# Designing a minibinder against a bacterial DUF3806 protein

The target is a bacterial DUF3806 domain-containing protein, possibly just one domain of it. Its binding site combines a helical face, neighbouring loops and a proline-rich C-terminal tail with an acidic end.

Target sequence: MQEKKKMQEKFDEFIFYIDDLVDEIKTAANVQGFNLDLSLQSLSDLAYYIRKNNIVNDQEHIAEFLNCWVYLGEVFRLHANGAEWTVGVNEPKNINYGLYYLTGYNEIDSEFIPILYVNNFAQSKDRLDNDFFYKLVQSSINPEPPVNLDYLPTEED

Starting binder, with three helices and 63 residues: SIRLTLAEGRETVERVAAKSGVSDAMAEGLGPLFQHYFQKNYPDAEEVTLAEFLEMAERVASP

Here is the predicted structure of the unmutated complex.
């Protein structure tokens, strides 16, 4: 079976279960008094929930880690007009290869890759504040100026 | 010639993004993209050349 076909089949399964994964984290967070209602404002509660429960990308927490980045991705999809889930299957060297991400929300084909952002937050200890996801989503929805690559280092002749 | 570690390259991308006027949140979001790309394409490298760094930085910063 082609690797691309297997990846697409796994993605279709993921899409089928998204609502269940979101319901899992909403239920678990509600037990702790958090209302994860898919609003942008709930993203601060998501951040706090991750820290309070020490949800990291390891074997003990992998199921909740999945639900956390799926929740972030669904909040993004609901607030970034045109955003749709997809899977990177075309270029093994591409950032998105084998990852589930959102695209289609702007004219420059930007990619929002929730698993990488949740992993960064979970590993950041206190470096990233609980408003990180909220600010990241707002910045991704509202176009940023292009990065000026002329600021990168060069070697002098 | 200049060579960069993962940490140096990530910090450079974040700093360049901030200098370009990108919000702090977006600049910090580019960090994990760079780290993922570095680790995926150079999994055993402690350092990369400036040319290799520039290729990664361009891919990460120019969607």
């Amino acid at each position: 079976m082609q690797e691309k076909k297997k990846m697409q089949e796994k993605f279709d399964e993921f899409i089928f279960y998204i609502d269940d994964l979101v319901d899992e984290i909403k239920t678990a967070a509600n037990v702790q008094g958090f209302n994860l209602d898919l609003s942008l404002q709930s993203l601060s509660d998501l951040a706090y929930y991750i820290r309070k429960n020490n949800i990291v990308n390891d074997q003990e927490h992998i199921a909740e880690f999945l639900n956390c980045w799926v929740y972030l991705g669904e909040v993004f999809r609901l607030h970034a007009n045109g955003a749709e889930w997809t899977v990177g299957v075309n270029e093994p060297k591409n950032i998105n290869y084998g990852l589930y991400y959102l695209t289609g929300y702007n004219e420059i084909d930007s990619e929002f890759i929730p698993i990488l952002y949740v992993n960064n937050f979970a590993q950041s200890k206190d470096r990233l504040d609980n408003d990180f996801f909220y600010k990241l989503v707002q910045s991704s929805i509202n176009p940023e100026p292009p990065v000026n690559l002329d600021y990168l280092p060069t070697e002098e002749d | 010639s200049i060579r960069l570690t993962l940490a140096e390259g990530r910090e450079t991308v974040e700093r360049v993004a901030a200098k370009s006027g990108v919000s702090d949140a977006m600049a910090e979001g580019l960090g994990p993209l760079f780290q993922h790309y570095f680790q995926k394409n150079y999994p055993d490298a402690e350092e990369v050349t400036l040319a290799e760094f520039l290729e990664m930085a361009e891919r990460v910063a120019s969607p």

All structures and binding effects here are a prediction model's plausible estimates, not measurements. Each variant is built on, and compared with, the current lead, meaning the best design so far.

## The central helix and the N-terminal region

Q: How do E28M and Y37N, both in binder helix 2, affect the starting design?

A: Together they are predicted to destabilize the complex greatly. Binder Glu28 originally rests on target Leu128, and Tyr37 on target Asn94 and Ile95. The variant has no reliable placement. Losing the aromatic ring may matter, but neither mutation is tested alone.

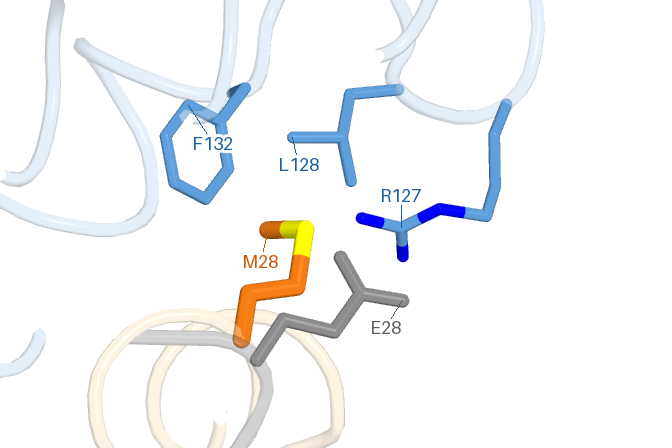
E28M overlaid on the starting pose near target Arg127, Leu128 and Phe132, with the old side chain gray, the new one orange and target residues blue. Throughout, dashed lines are the polar contacts of just the one model drawn; some don't hold up in repeat predictions, and the text doesn't count them.

Q: What about I2P near the N-terminus, K19A in helix 1 and H36Q in helix 2?

A: By the model, this variant is far less likely to bind, and its position is uncertain. In the current lead, Ile2's backbone hydrogen-bonds to target Glu155 and Lys19 lies against target Tyr151. Binder His36 nestles among target Ile95, Leu99 and Leu116, bonding to Ile95's backbone. Disturbing any of these could be responsible.

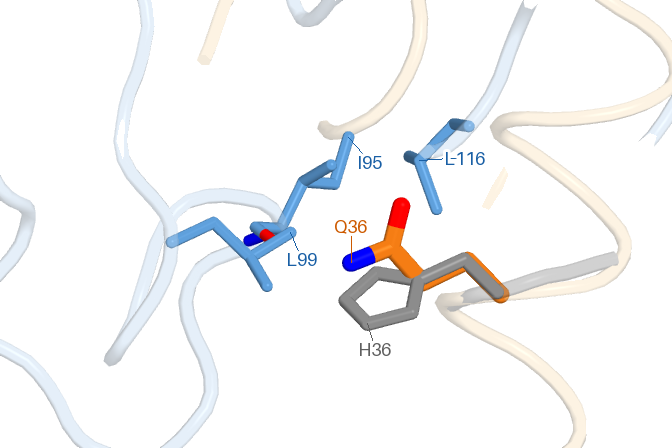
H36Q overlaid on the starting pose, with target Ile95, Leu99 and Leu116.

Q: What happens when helix 2 takes M26D, P32M and L33I?

A: Severe destabilization is predicted, with no dependable binding geometry. Binder Met26 normally meets target Ser139, Ser140 and Glu144, while Pro32 and Leu33 cover target Ile113, Leu116, Tyr117 and Asn120. An aspartate beside Glu144 could be repelled, though its share is unknown.

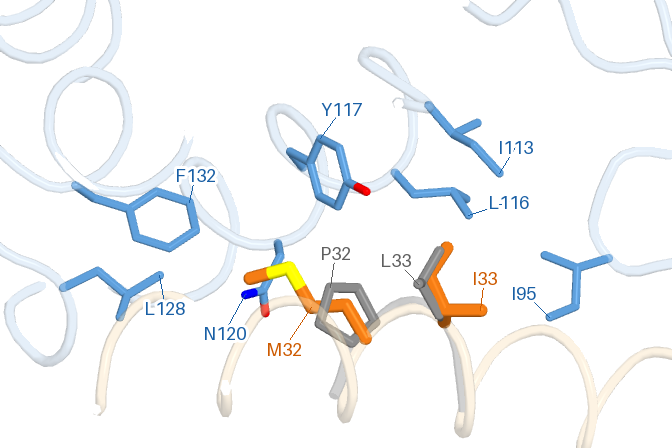
P32M and L33I on the starting pose, near target Ile113, Leu116, Tyr117 and Asn120.

Q: How does L4F, in the N-terminal loop, fare?

A: It makes binding much less likely, by the model. Binder Leu4 has no consistent target partner, and the variant cannot be placed with confidence, so contacts do not explain the result.

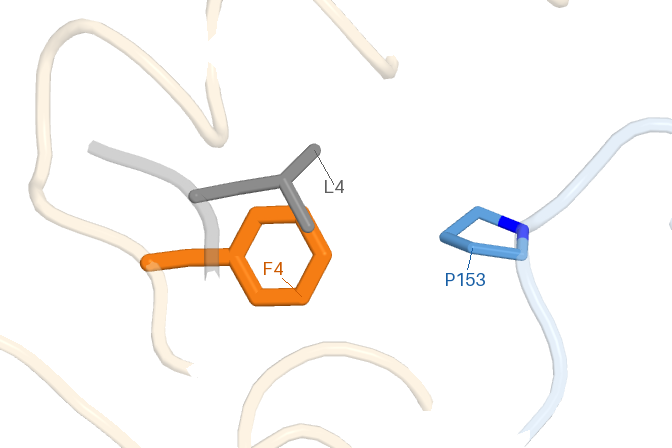
L4F with target Pro153.

Q: What follows from pairing K19F in helix 1 with M26I in helix 2?

A: The pair is predicted to destabilize the complex sharply, leaving its arrangement unresolved. Flexible side chains against target Tyr151 and the Ser139 patch give way to a ring and a branched chain, either of which may fit poorly.

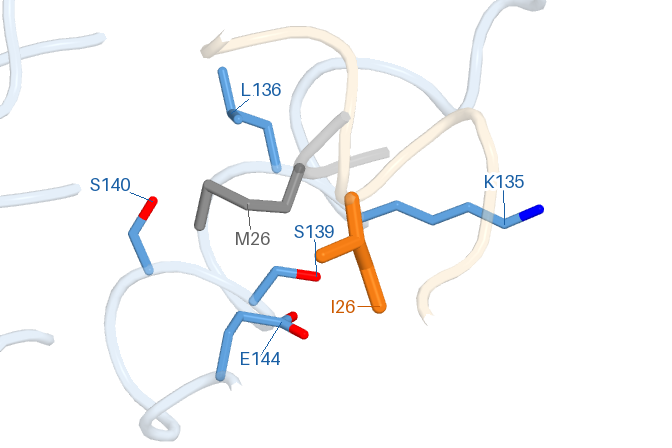
M26I on the starting pose, near target Ser139, Ser140 and Glu144.

## The chain ends and the target's loops

Q: What do I2K near the N-terminus, R59E in helix 3 and P63Q at the C-terminus do?

A: They are predicted to stabilize the complex greatly, and this variant becomes the current lead. Binder Lys2 loses Ile2's backbone bond and only brushes the target's acidic tail, where positive charge may suit. Glu59 settles against target Ile95, which Arg59 only grazed. Position 63 leaves target Ile108 for Ile95 and bonds through its backbone to target Ser110, while binder Leu33 loses target Ile113. The credit belongs to the set.

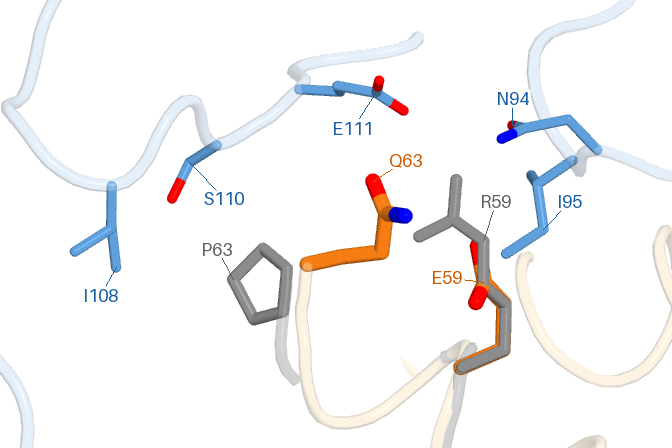
P63Q and R59E with target Asn94, Ile95, Ile108 and Ser110.

Q: How do the loop mutations V22I and Q63R compare?

A: Binding becomes far less likely, by the model. Binder Ile22 sits more firmly on target Val147 than valine does. Arg63 keeps target Ile95 and trades the Ser110 bond for a hydrogen bond to Asn94 and a salt bridge to Glu111. These attractive-looking contacts leave the loss unexplained.

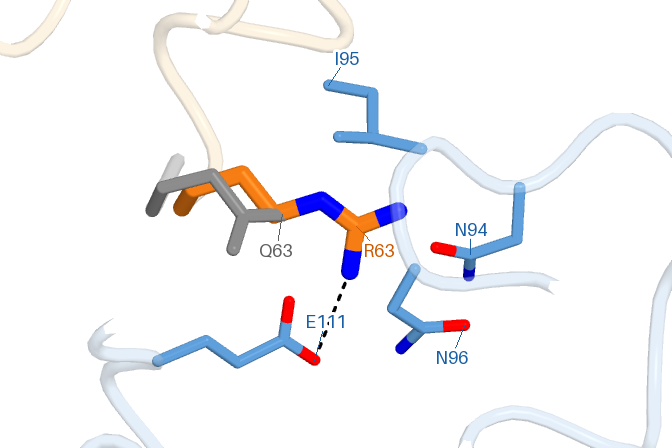
Q63R with target Asn94, Ile95 and Glu111.

Q: What does K2H do in the N-terminal loop?

A: It is predicted to destabilize the complex. Binder Lys2 lightly touches target Thr154, Glu155 and Asp157, whereas histidine makes no lasting contact. A longer, positively charged side chain probably suits this acidic stretch.

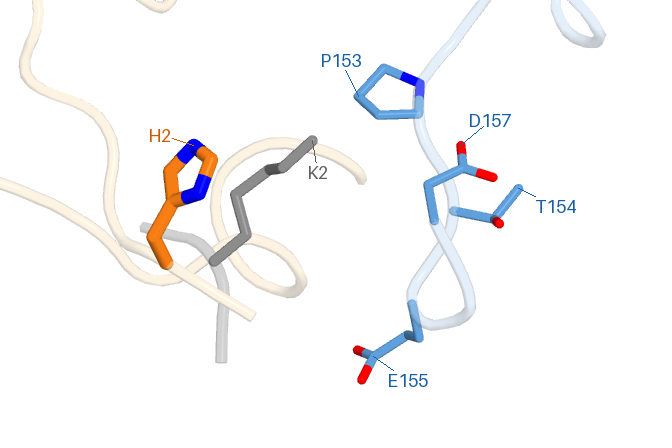
K2H with target Thr154, Glu155 and Asp157.

## The faces of helices 2 and 3

Q: What comes of L33D and K40R in helix 2, plus L54F in helix 3?

A: The model finds this variant much less likely to bind and gives it no trustworthy pose. In the current lead, Leu33 contacts target Ile95 and Tyr117, Lys40 bonds to target Pro92's backbone, and Leu54 leans on target Leu152. Burying aspartate's charge is one plausible cause.

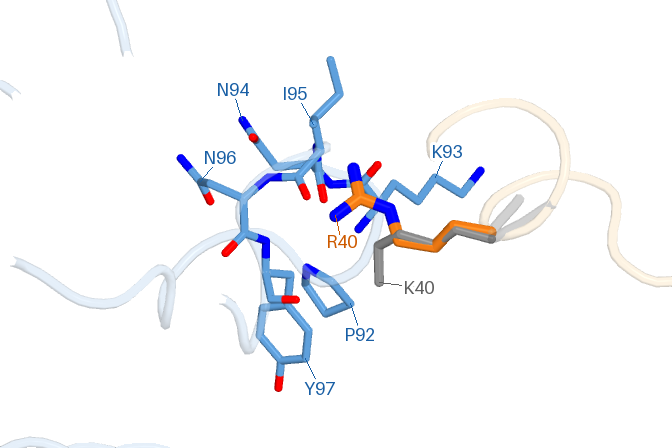
K40R on the current lead's pose, near target Pro92, Lys93 and Asn94.

Q: And G29V with Q35R, both in helix 2?

A: A large destabilization is predicted. Binder Val29 presses on target Tyr117 and Leu136, which glycine scarcely reaches, while position 35 still just skims target Gln123. Binder Leu33 loses Tyr117, suggesting that the added bulk disturbs neighbouring packing.

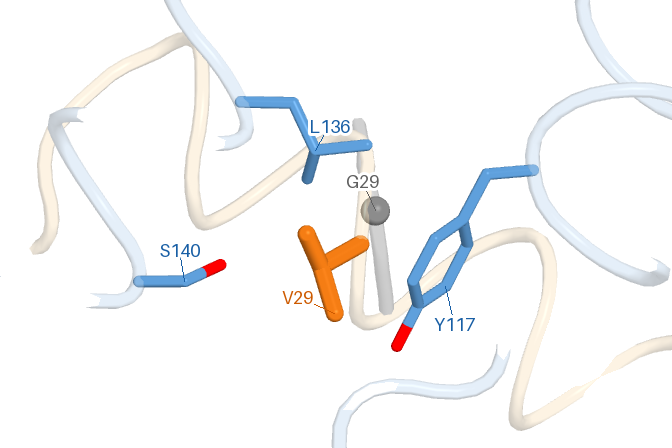
G29V with target Tyr117, Leu136 and Ser140.

Q: What is the effect of A57M in helix 3?

A: This mutation alone is predicted to destabilize the complex severely. Binder Ala57 sits against target Leu152, and with methionine no convincing pose emerges. There is probably little spare room here.

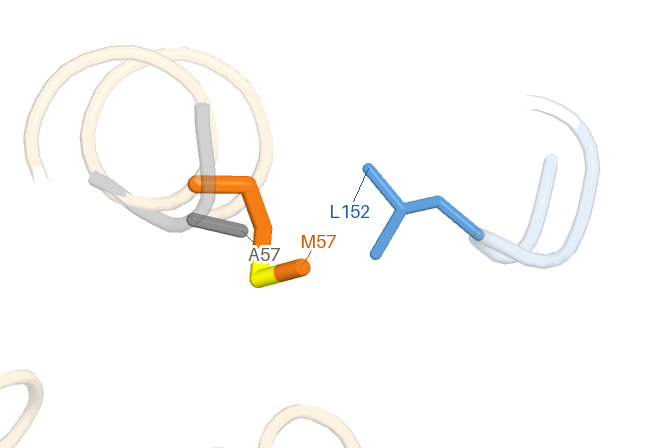
A57M on the current lead's pose, beside target Leu152.

Q: What if helix 3 takes A57T and A61W instead?

A: The variant is far less likely to bind, by the model, and cannot be docked reliably. The original alanines face target Leu152 and Val147. Both replacements are larger, which again suggests crowding.

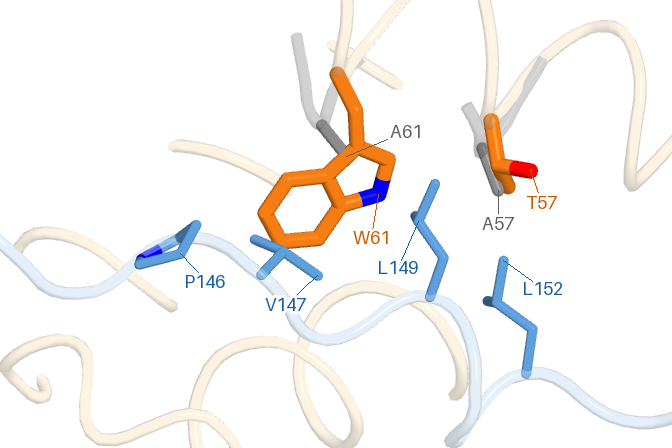
A61W and A57T on the current lead's pose, near target Val147 and Leu152.

Q: How does L54R, also in helix 3, perform?

A: It is predicted to stabilize the complex and joins the current lead. Arginine preserves leucine's contact with target Leu152 and adds hydrogen bonds to the backbones of Leu152 and Pro153. Its carbon stem apparently supplies packing while its tip reaches exposed carbonyls. Binder Lys2 also gains a backbone bond to target Glu155.

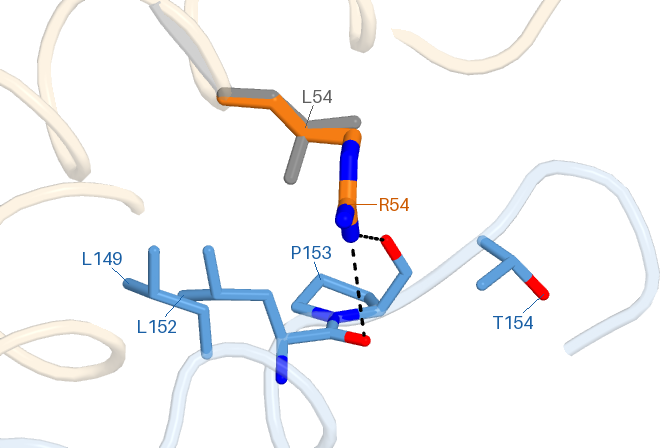
L54R with target Leu149, Leu152 and Pro153.

## Around the rim of the interface

Q: What does Q63D do at the binder's C-terminus?

A: By the model, it makes binding less likely. Aspartate keeps the backbone bond to target Ser110 but loses glutamine's contact with Ile95 and lies near the negative Glu111. Repulsion and lost packing may outweigh binder Val60's new contact with Ile95, although the earlier Q63R variant cautions against reasoning from charge alone.

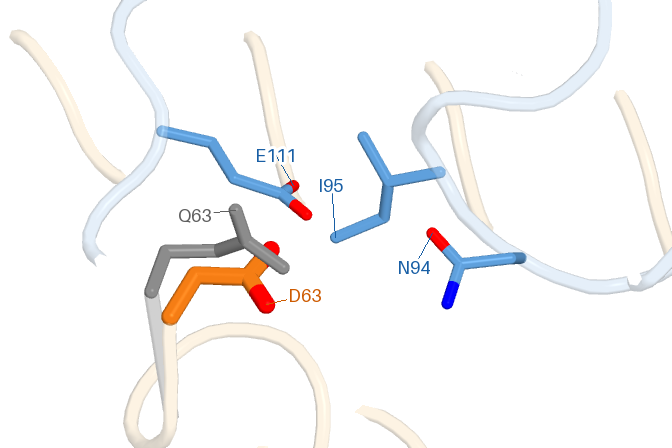
Q63D with target Asn94, Ile95 and Glu111.

Q: How does V16Y in helix 1 turn out?

A: Strong destabilization is predicted. Tyrosine retains valine's contacts with target Tyr151 and Leu152 and bonds to Tyr151's backbone, while binder Arg54 and Ala57 gain target Leu149. However, binder Lys2 loses its hold on target Thr154 and Glu155, so the larger ring may displace the tail.

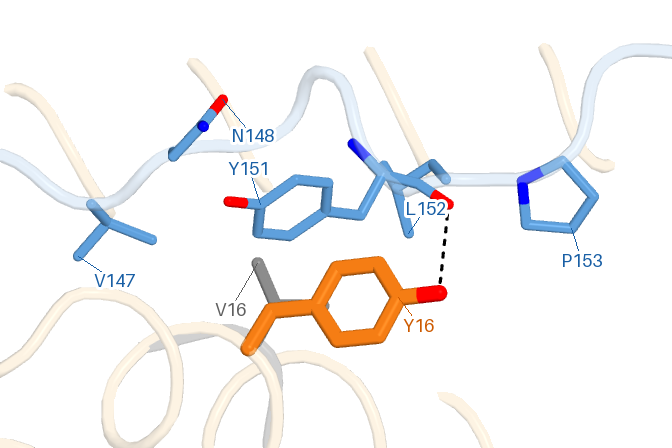
V16Y with target Tyr151, Leu152 and Pro153.

Q: What about S23V, in the loop after helix 1, with E59N in helix 3?

A: Modelled binding is much less likely, with no settled pose. Binder Ser23 hydrogen-bonds to target Ser139 and Glu144, and Glu59 bonds to target Asn94 while touching Ile95. Valine lacks serine's hydroxyl, a likely cost, but E59N may contribute.

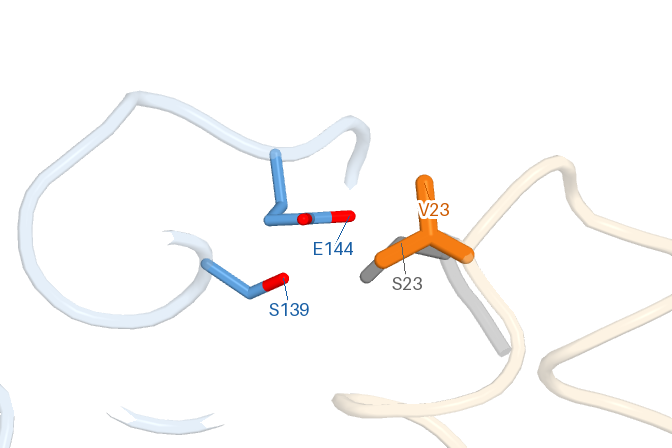
S23V on the current lead's pose, near target Ser139 and Glu144.

Q: What does E28L do in helix 2?

A: Predicted stability is about unchanged, and the current lead stays. Binder Glu28 forms a salt bridge with target Arg127 and lies against Leu128 and Phe132. Leucine makes only glancing contacts, and binder Arg54 loses its bond to target Leu152. These interactions appear dispensable here.

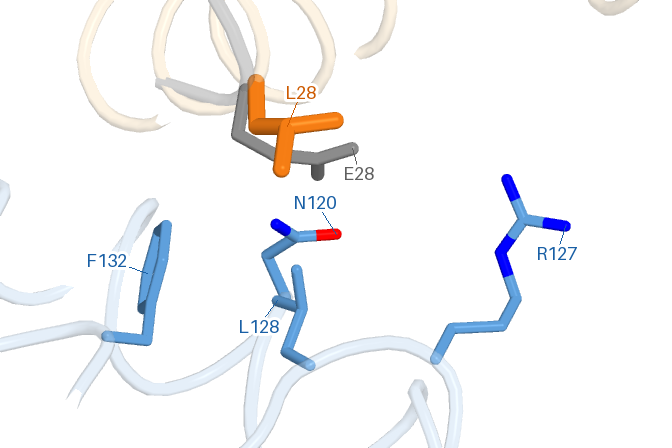
E28L with target Arg127, Leu128 and Phe132.

Q: How do V22L, in the loop after helix 1, and P32A in helix 2 fare?

A: This variant is more likely to bind, by the model, and both mutations are kept. Binder Leu22 rests on target Pro145 and Val147, which valine hardly reaches. Ala32 keeps target Asn120 but gives up Leu116 and Tyr117. Binder Ala25 gains target Leu136, while binder Ser20, Met26 and Glu59 shed some contact. Fuller loop packing or removing a proline from the helix could explain the gain.

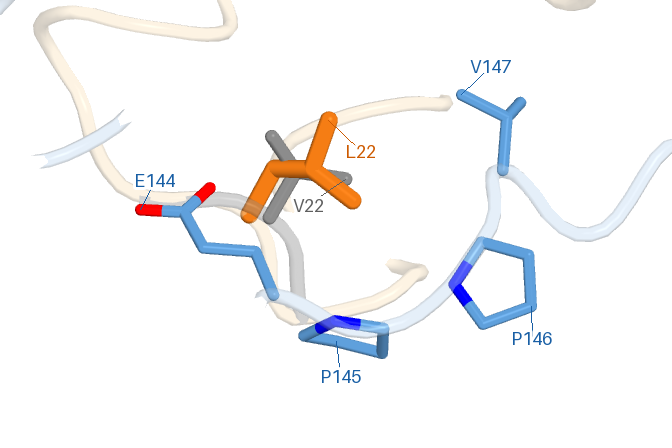
V22L with target Glu144, Pro145 and Val147.

## The whole interface

The best design overall carries I2K, V22L, P32A, L54R, R59E and P63Q, and is predicted to form a far more stable complex than the start.

Final sequence: SKRLTLAEGRETVERVAAKSGLSDAMAEGLGALFQHYFQKNYPDAEEVTLAEFREMAEEVASQ

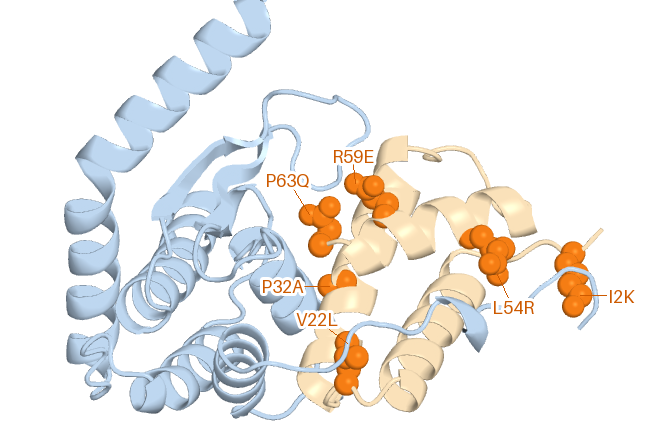
The final complex, with the target pale blue, the binder pale orange and side chains that differ from the start as orange spheres.

Along the target's tail, the predictions favor binder Lys2 near the acidic end and Arg54 bonding to the backbone, with compact Val16 and Ala57 against target Leu152. Single mutations support each of these choices.

Elsewhere the evidence comes mostly from combined mutations. It favors nonpolar binder residues at 22, 26 and 33, small ones at 29, 32 and 61, and a hydroxyl at 23 for target Ser139 and Glu144. Around target Ile95, the preferred design offers the rings of His36 and Tyr37, hydrogen bonds from Lys40 and Asn41, and the long polar side chains of Glu59 and Gln63.

The predictions argue against bulk at binder positions 16 and 57, phenylalanine at 4, aspartate at 63 and, less certainly, aspartate at 26 or 33. They favor side chains that fit the available space while leaving neighbouring contacts intact.